# Tuning a minibinder against a Shewanella YceI-like protein

The target is a lipid/polyisoprenoid-binding YceI-like domain-containing protein from Shewanella: MLKWLTTLLLLIPFAHAADWQLDKSQSHLYAISIKAAEIAEVHRFTIASASLKNDQLFSLKVELASVESGVEQRDELLRSVLFEVAKYPDFRLSASLPDDWLAGVPLARVTPLDINGTLSLHGVKRTVPLKLNVVKISEQALLVVADEPVILNARDYGLVGGLHKLAQISQLDDISNLVPINFTLVLRKDD

The starting design is a 65-residue minibinder: MESDAERLARQLEEVLERASGSGSPADLVREYAAVQAYAERRFPLEERPEAFFLLNRVLIRALRS

This is the structural model for those sequences.
Amino acid sequence: MLKWLTTLLLLIPFAHAADWQLDKSQSHLYAISIKAAEIAEVHRFTIASASLKNDQLFSLKVELASVESGVEQRDELLRSVLFEVAKYPDFRLSASLPDDWLAGVPLARVTPLDINGTLSLHGVKRTVPLKLNVVKISEQALLVVADEPVILNARDYGLVGGLHKLAQISQLDDISNLVPINFTLVLRKDD
Amino acid sequence: MESDAERLARQLEEVLERASGSGSPADLVREYAAVQAYAERRFPLEERPEAFFLLNRVLIRALRS
């Protein structure tokens, strides 16, 4: 009878390298679109997953279909006209921390991190600078915030045509090619 | 004079200052998360970018002290 429980415990002999996973309830990501020169339109996204593997290999995935602008008809246009989610479903960011960097982060201390990430969007990959603040809030929890917003240029990702179409459909003079991204990530270790 | 986002950030700052020295980083993040959730429920979407930017600045400043 209890031999089954003992066998199950033996089936967990492989310790994974310390993998950190996103806490969705404490994490958020927003893109800001500026239209008609002075109106900020906020696009909220659900982060589908994020992880830090081996204390070094960061990855994050957003399903672009999750976009919420507050207007469902606009969200459908964002999915179909701008992002083309049937063909390009994902926004992905990856980065590699310097060797042993996380081990050197003191508990409870704001530690700056300036690195390059690789951003995949609309079938295009670009290197983006990340200026971050990292806090090891406990041995099992990390806070990551942008010290400066990540600013994307829609021209770099072949999105200018889609923005132009959206502006025409919405009877707007323009929509800015510059898109600030703001985020807060909480990552937790498995217990 | 003061936007709703600025008022909310100031209220968070006061809460975090009272908790400074005795509050753990996890306690400060929990207070921040509650205020961020309030802004998501009560603020129009177009007002949230300023609110979250200010709340993040307040949190980071408190964690640095």

The site lies mostly on the target's β-strands. One part is a hydrophobic patch of V135, I137 and V145, bordered by loop residues A108 and V110. Another is more mixed, with H28, Y30, I32, V42 and the positively charged R44. Polar target residues such as Q26, N133, N182 and T184 offer hydrogen bonds. The binder meets this surface with its second and third helices.

Nothing here comes from an assay: the structures and all effects on binding are a model's predictions. Each step makes substitutions in the working design, the best binder so far, and is judged against it.

## Step 1: Positions 49 and 52

Problem: What happens when helix 3 takes two substitutions, P to Q at position 49 and F to E at position 52?

Solution: Predicted binding is reduced. In the starting design, binder P49 rests against target I32 and V42, while binder F52 lies against target H28 and Y30. The variant cannot be placed reliably on the target. Trading nonpolar rings for a polar amide and an acid probably weakens this packing, though the two effects cannot be separated. Neither substitution is kept.

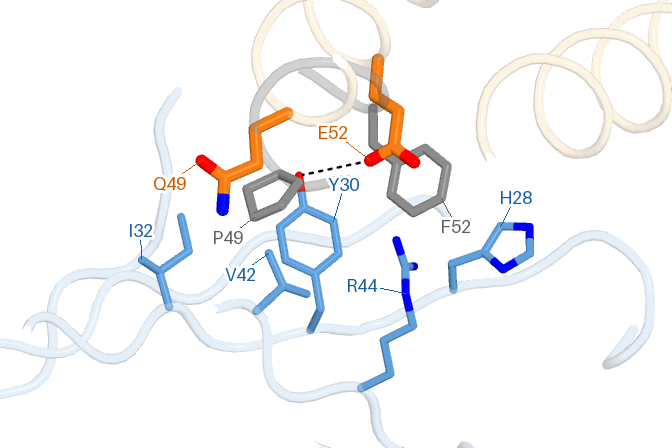
P to Q at position 49 and F to E at position 52 near target H28, Y30, I32 and V42, with old side chains in gray, new ones in orange and target residues in blue. In every panel, a dashed line is a polar contact in that particular model; the text goes by what most predictions agree on, which may be fewer bonds.

## Step 2: Position 52

Problem: How does F to L at position 52 fare on its own?

Solution: It scores below the working design, so F52 stays. Leucine is still hydrophobic, but it is smaller and lacks the flat face that phenylalanine presents to target H28 and Y30. The variant has no dependable pose to inspect, but the result suggests that ring shape or size matters here.

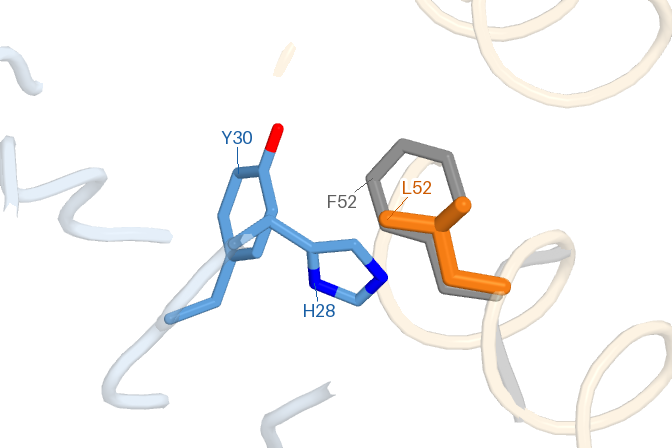
F to L at position 52 beside target H28 and Y30, with the variant overlaid on the earlier design's pose.

## Step 3: Position 40

Problem: What is the effect of E to L at position 40, in helix 2?

Solution: The substitution is predicted to be deleterious and is dropped. Binder E40 forms a hydrogen bond with target Y30 and a salt bridge with target R44. A leucine side chain can do neither, which is the likely cost, although the variant's placement is uncertain.

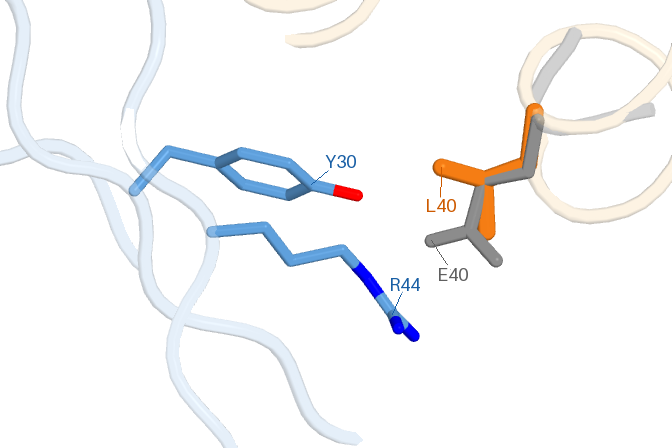
E to L at position 40 beside target Y30 and R44, with the variant superimposed on the earlier design's pose.

## Step 4: Positions 25 and 57

Problem: What comes of pairing P to A at position 25 with R to K at position 57?

Solution: Predicted binding is improved, and both substitutions enter the working design. In helix 2, binder A25 touches target A108 just as the proline does. In helix 3, neither arginine nor lysine at position 57 holds a lasting contact with the target.

These contacts do not explain the gain. Alanine may let the helix settle differently by lifting proline's backbone constraint, but neither substitution can be credited alone.

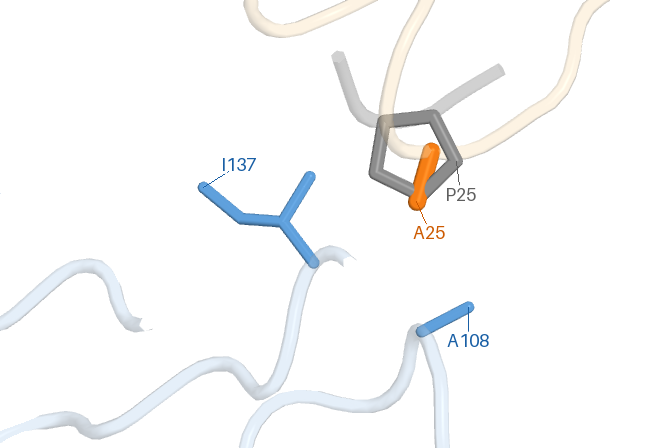
P to A at position 25, with target A108 and I137.

## Step 5: Positions 33 and 63

Problem: How does the design respond to A to H at position 33 together with L to F at position 63?

Solution: The pair is predicted to diminish binding sharply and is set aside. Binder A33, in helix 2, only grazes target Q26, while binder L63, in helix 3, sits against target V135. Both replacements are bulkier, and the model finds no convincing arrangement for the complex. Crowding is plausible, but this step cannot show at which position.

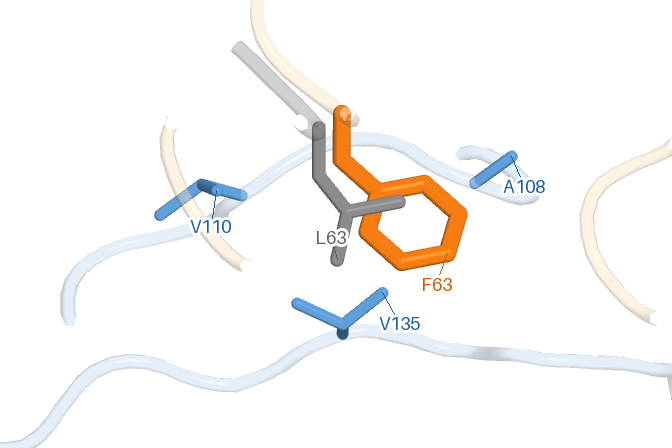
L to F at position 63, with target A108, V110 and V135.

## Step 6: Positions 26 and 60

Problem: What about A to E at position 26 combined with I to V at position 60?

Solution: This variant scores below the working design, which stays as it is. Binder A26, in helix 2, brushes target I137, and binder I60, in helix 3, nestles against target V110 and V145. The new contacts cannot be read with confidence. Glutamate brings a charge near the hydrophobic patch and valine takes a carbon away from it, so either could be responsible.

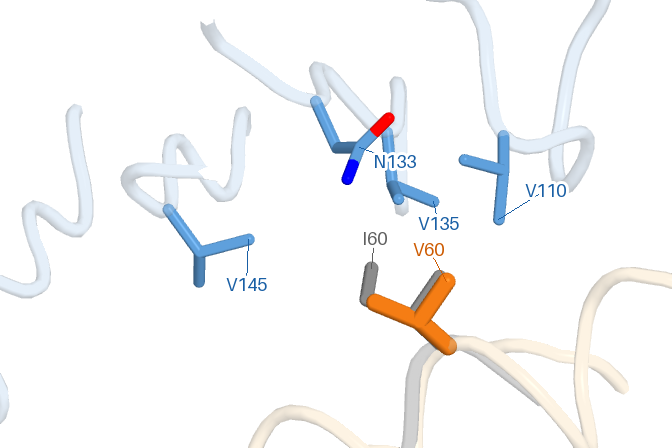
I to V at position 60, with target V110, N133, V135 and V145.

## Step 7: Position 46

Problem: Does E to D at position 46, in helix 3, change the prediction?

Solution: Yes, predicted binding is reduced, and E46 is retained. The glutamate lightly contacts target V42 and S69, whereas the shorter aspartate skims only V42. Elsewhere the variant gains contacts that the working design lacks: binder E40 hydrogen-bonds to target Y30, binder L45 meets target R44, and binder L63 meets target V110. With a faint contact lost and others added, the contacts offer no clear explanation.

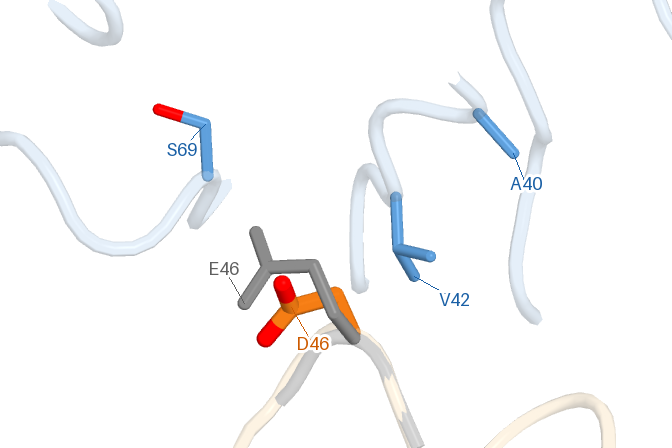
E to D at position 46, with target A40, V42 and S69.

## Step 8: Position 64

Problem: What does R to K at position 64, near the end of helix 3, do?

Solution: It is predicted to be deleterious, so R64 stays. Both side chains lean on target V110, but only arginine hydrogen-bonds to target N133. Since the charge is the same, the reach and geometry of arginine's guanidinium group probably make the difference. A hydrogen bond from binder E40 to target Y30 appears again, evidently without compensating.

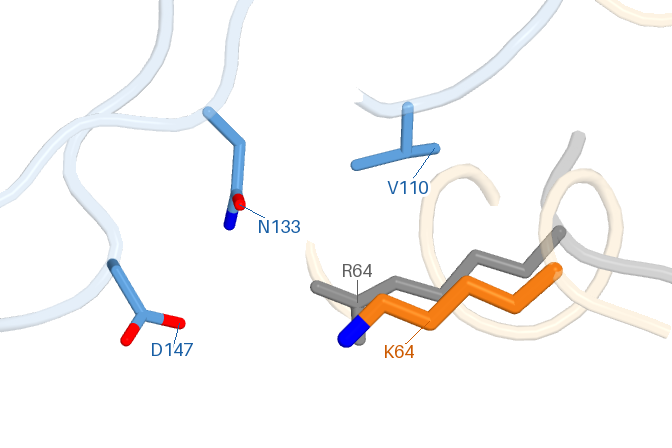
R to K at position 64, with target V110, N133 and D147.

## Step 9: Position 30

Problem: How does R to Q at binder position 30, in helix 2, compare?

Solution: Predicted binding is essentially unchanged. Neither side chain engages the target consistently, which may be why removing the charge matters so little. The working design keeps R30.

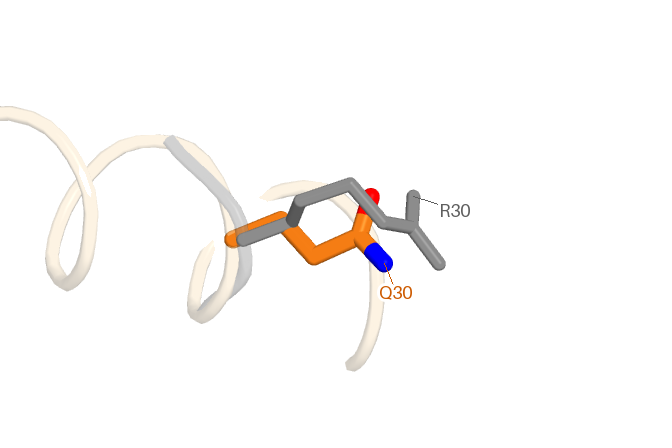
R to Q at binder position 30, with no target residue near enough to draw.

## Step 10: Position 33

Problem: What happens with A to H at position 33 alone?

Solution: It is predicted to boost binding greatly, and H33 joins the working design. Where alanine hardly reaches target Q26, histidine lies against it and forms a hydrogen bond. A polar ring seems well suited to this glutamine, offering both packing surface and a partner for its amide. Binder L63 also picks up contact with target V110.

This points to phenylalanine at position 63 as the likely trouble in step 5, although that substitution is not isolated.

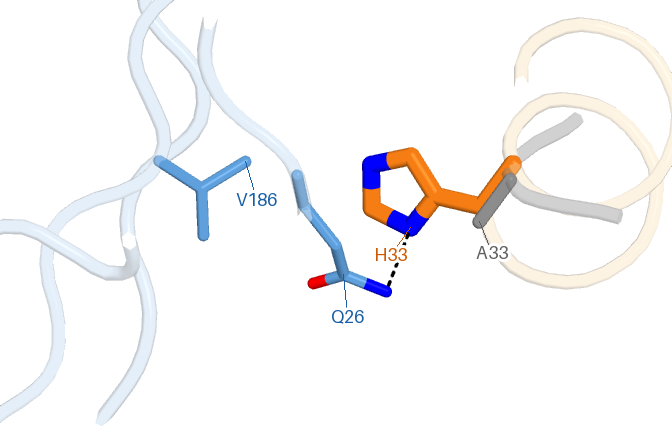
A to H at position 33, with target Q26 and V186.

## Step 11: Positions 45 and 52

Problem: What follows from L to W at position 45 plus F to T at position 52, both in helix 3?

Solution: The variant scores far below the working design and is discarded. Binder L45 contacts target Y30, V42 and S69. Tryptophan gives up Y30 but spreads across target V42, R44, E68, S69 and G70, hydrogen-bonding to the backbone of V42 and S69. Meanwhile, binder T52 keeps target Y30 and loses target H28.

Losing the F52 ring would fit steps 1 and 2 as a cause, though tryptophan may contribute. A wider footprint at one position does not guarantee a better design.

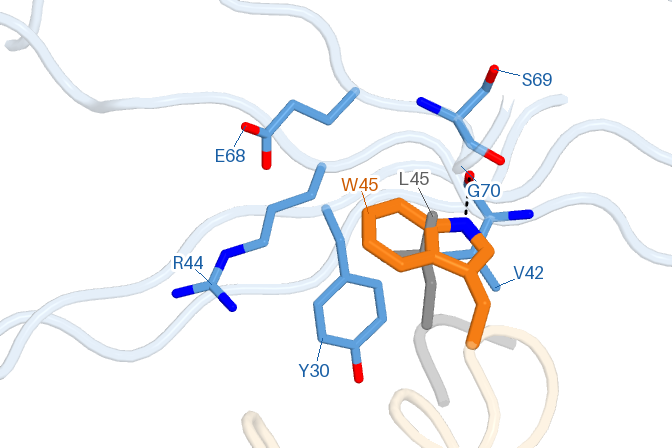
L to W at position 45, with target Y30, V42, R44, E68, S69 and G70.

## Step 12: Position 48

Problem: What is the effect of R to Q at position 48, in helix 3?

Solution: Predicted binding is strongly reduced, so R48 remains. Binder R48 lies along target Y30 and close to target R44, another positive charge. Glutamine would remove that repulsion, yet the variant has no trustworthy pose. Arginine's long side chain and flat, charged tip suit aromatic rings, so its contact with the tyrosine may outweigh the nearby like charge.

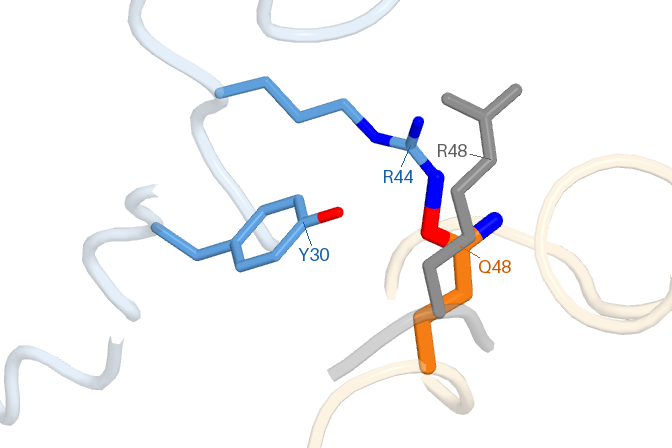
R to Q at position 48, with target Y30 and R44.

## Step 13: Positions 60 and 63

Problem: How do I to V at position 60 and L to F at position 63 behave together?

Solution: They are predicted to be highly deleterious, and neither is carried forward. Binder I60 and L63 share target V110, with I60 also covering target V145 and L63 target V135. The model cannot settle on a placement for the variant. Shrinking one side chain while enlarging its neighbor may spoil a close fit to these valines.

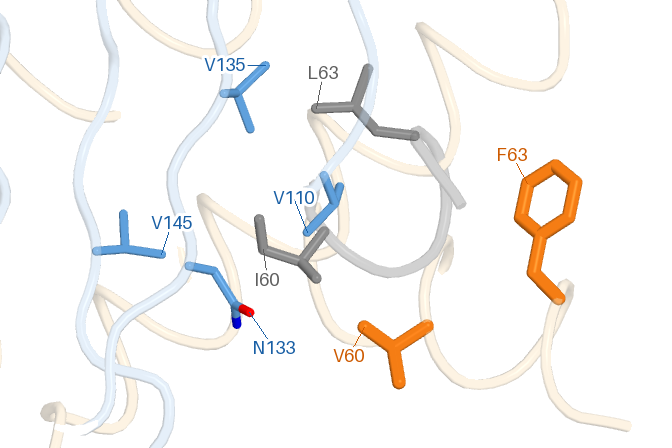
I to V at position 60 and L to F at position 63 near target V110, V135 and V145, with the variant overlaid on the earlier design's pose.

## Step 14: Position 60

Problem: What does I to V at position 60 do by itself?

Solution: It is predicted to diminish binding greatly, and I60 stays. Valine still touches target V110 but no longer reaches target V145. A new salt bridge between binder K57 and target D147 does not rescue the design. Isoleucine's extra carbon probably fills space against the sheet. Its absence could also account for steps 6 and 13, without clearing the other substitutions made there.

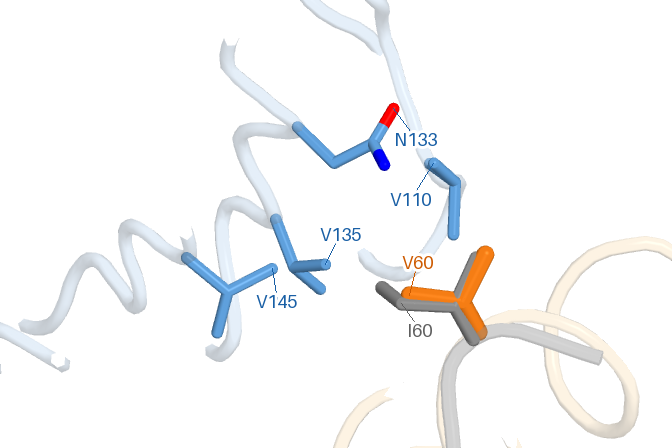
I to V at position 60, shown with target V110, N133, V135 and V145.

## Step 15: Position 53

Problem: Where does F to I at position 53, in helix 3, leave the design?

Solution: The variant scores far below the working design, which keeps F53. This phenylalanine makes only glancing contact with target N182, and the variant's pose is unresolved, so contacts do not explain the size of the drop. The ring might support the binder's own fold, or β-branched isoleucine might sit poorly at this point in the helix.

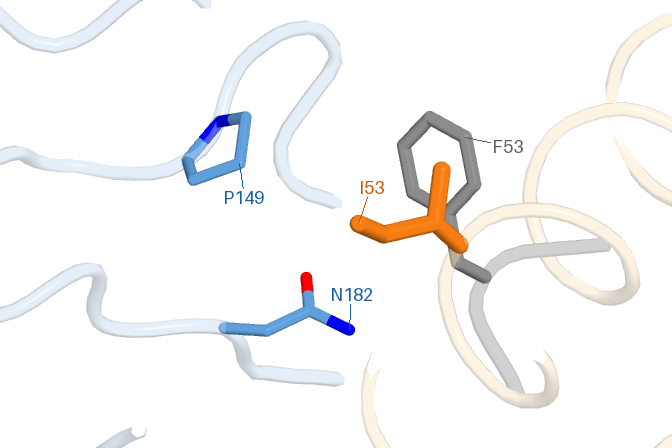
F to I at position 53, with target P149 and N182.

## Step 16: Position 49

Problem: How does P to M at position 49 fare?

Solution: Predicted binding is much reduced, and P49 is retained. In the working design, this proline tucks against target Y30, V42 and N182, and its backbone hydrogen-bonds to N182. The methionine variant yields no reliable complex. Methionine is nonpolar but long and flexible, as is the polar glutamine of step 1, so proline's compact, rigid shape is probably what suits this spot.

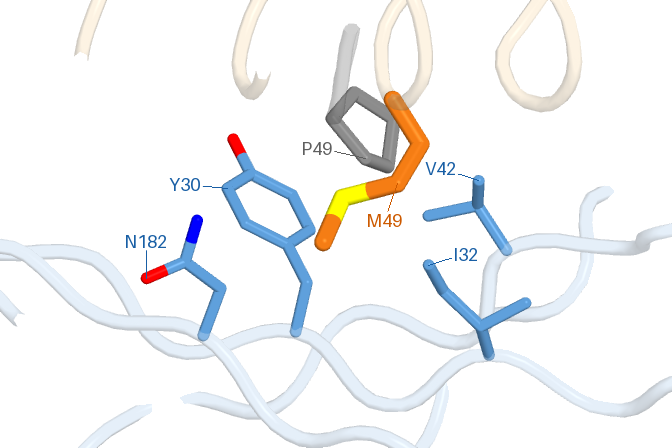
P to M at position 49, with target Y30, I32, V42 and N182.

## The final design

The best design overall comes from step 10 and scores far above the start, with a confidently predicted interface. It carries P to A at position 25, A to H at position 33 and R to K at position 57.

Its sequence is: MESDAERLARQLEEVLERASGSGSAADLVREYHAVQAYAERRFPLEERPEAFFLLNKVLIRALRS

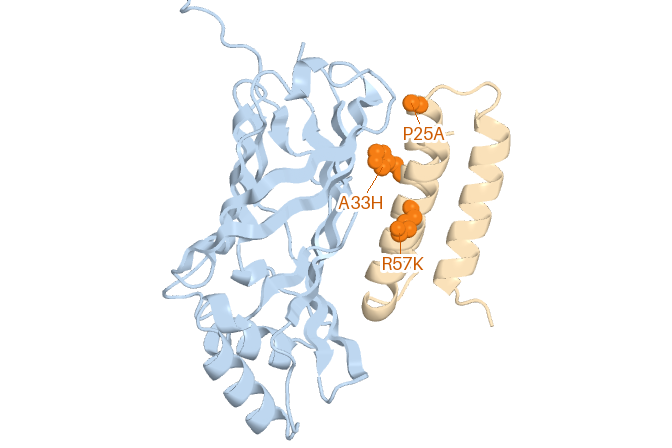
The whole final complex, with the target in pale blue, the binder in pale orange and side chains that differ from the start as orange spheres.

## What this target wants from a binder

On the hydrophobic patch, the predictions favor closely fitted aliphatic side chains: isoleucine at binder position 60 to reach target V145 and, less certainly, leucine at 63. Binder A25, V29 and Y32 contact target A108, I137 and L143 respectively, and binder N56 hydrogen-bonds to target T184, though none is tested alone.

Around target Y30, they favor a rigid proline at binder position 49, an aromatic ring at 52 and arginine at 48, with L45 alongside. The preferred polar partners are binder H33 for target Q26, the clearest single gain, binder E40 for target R44 and binder R64 for target N133.

The predictions argue against shortening binder I60, removing the F52 ring or replacing E40 with a hydrophobe. They also discourage treating similar residues as interchangeable, or lightly contacting ones such as binder E46 and F53 as free to change. Here, the right shape and chemistry at each position appear to matter more than simply adding contacts.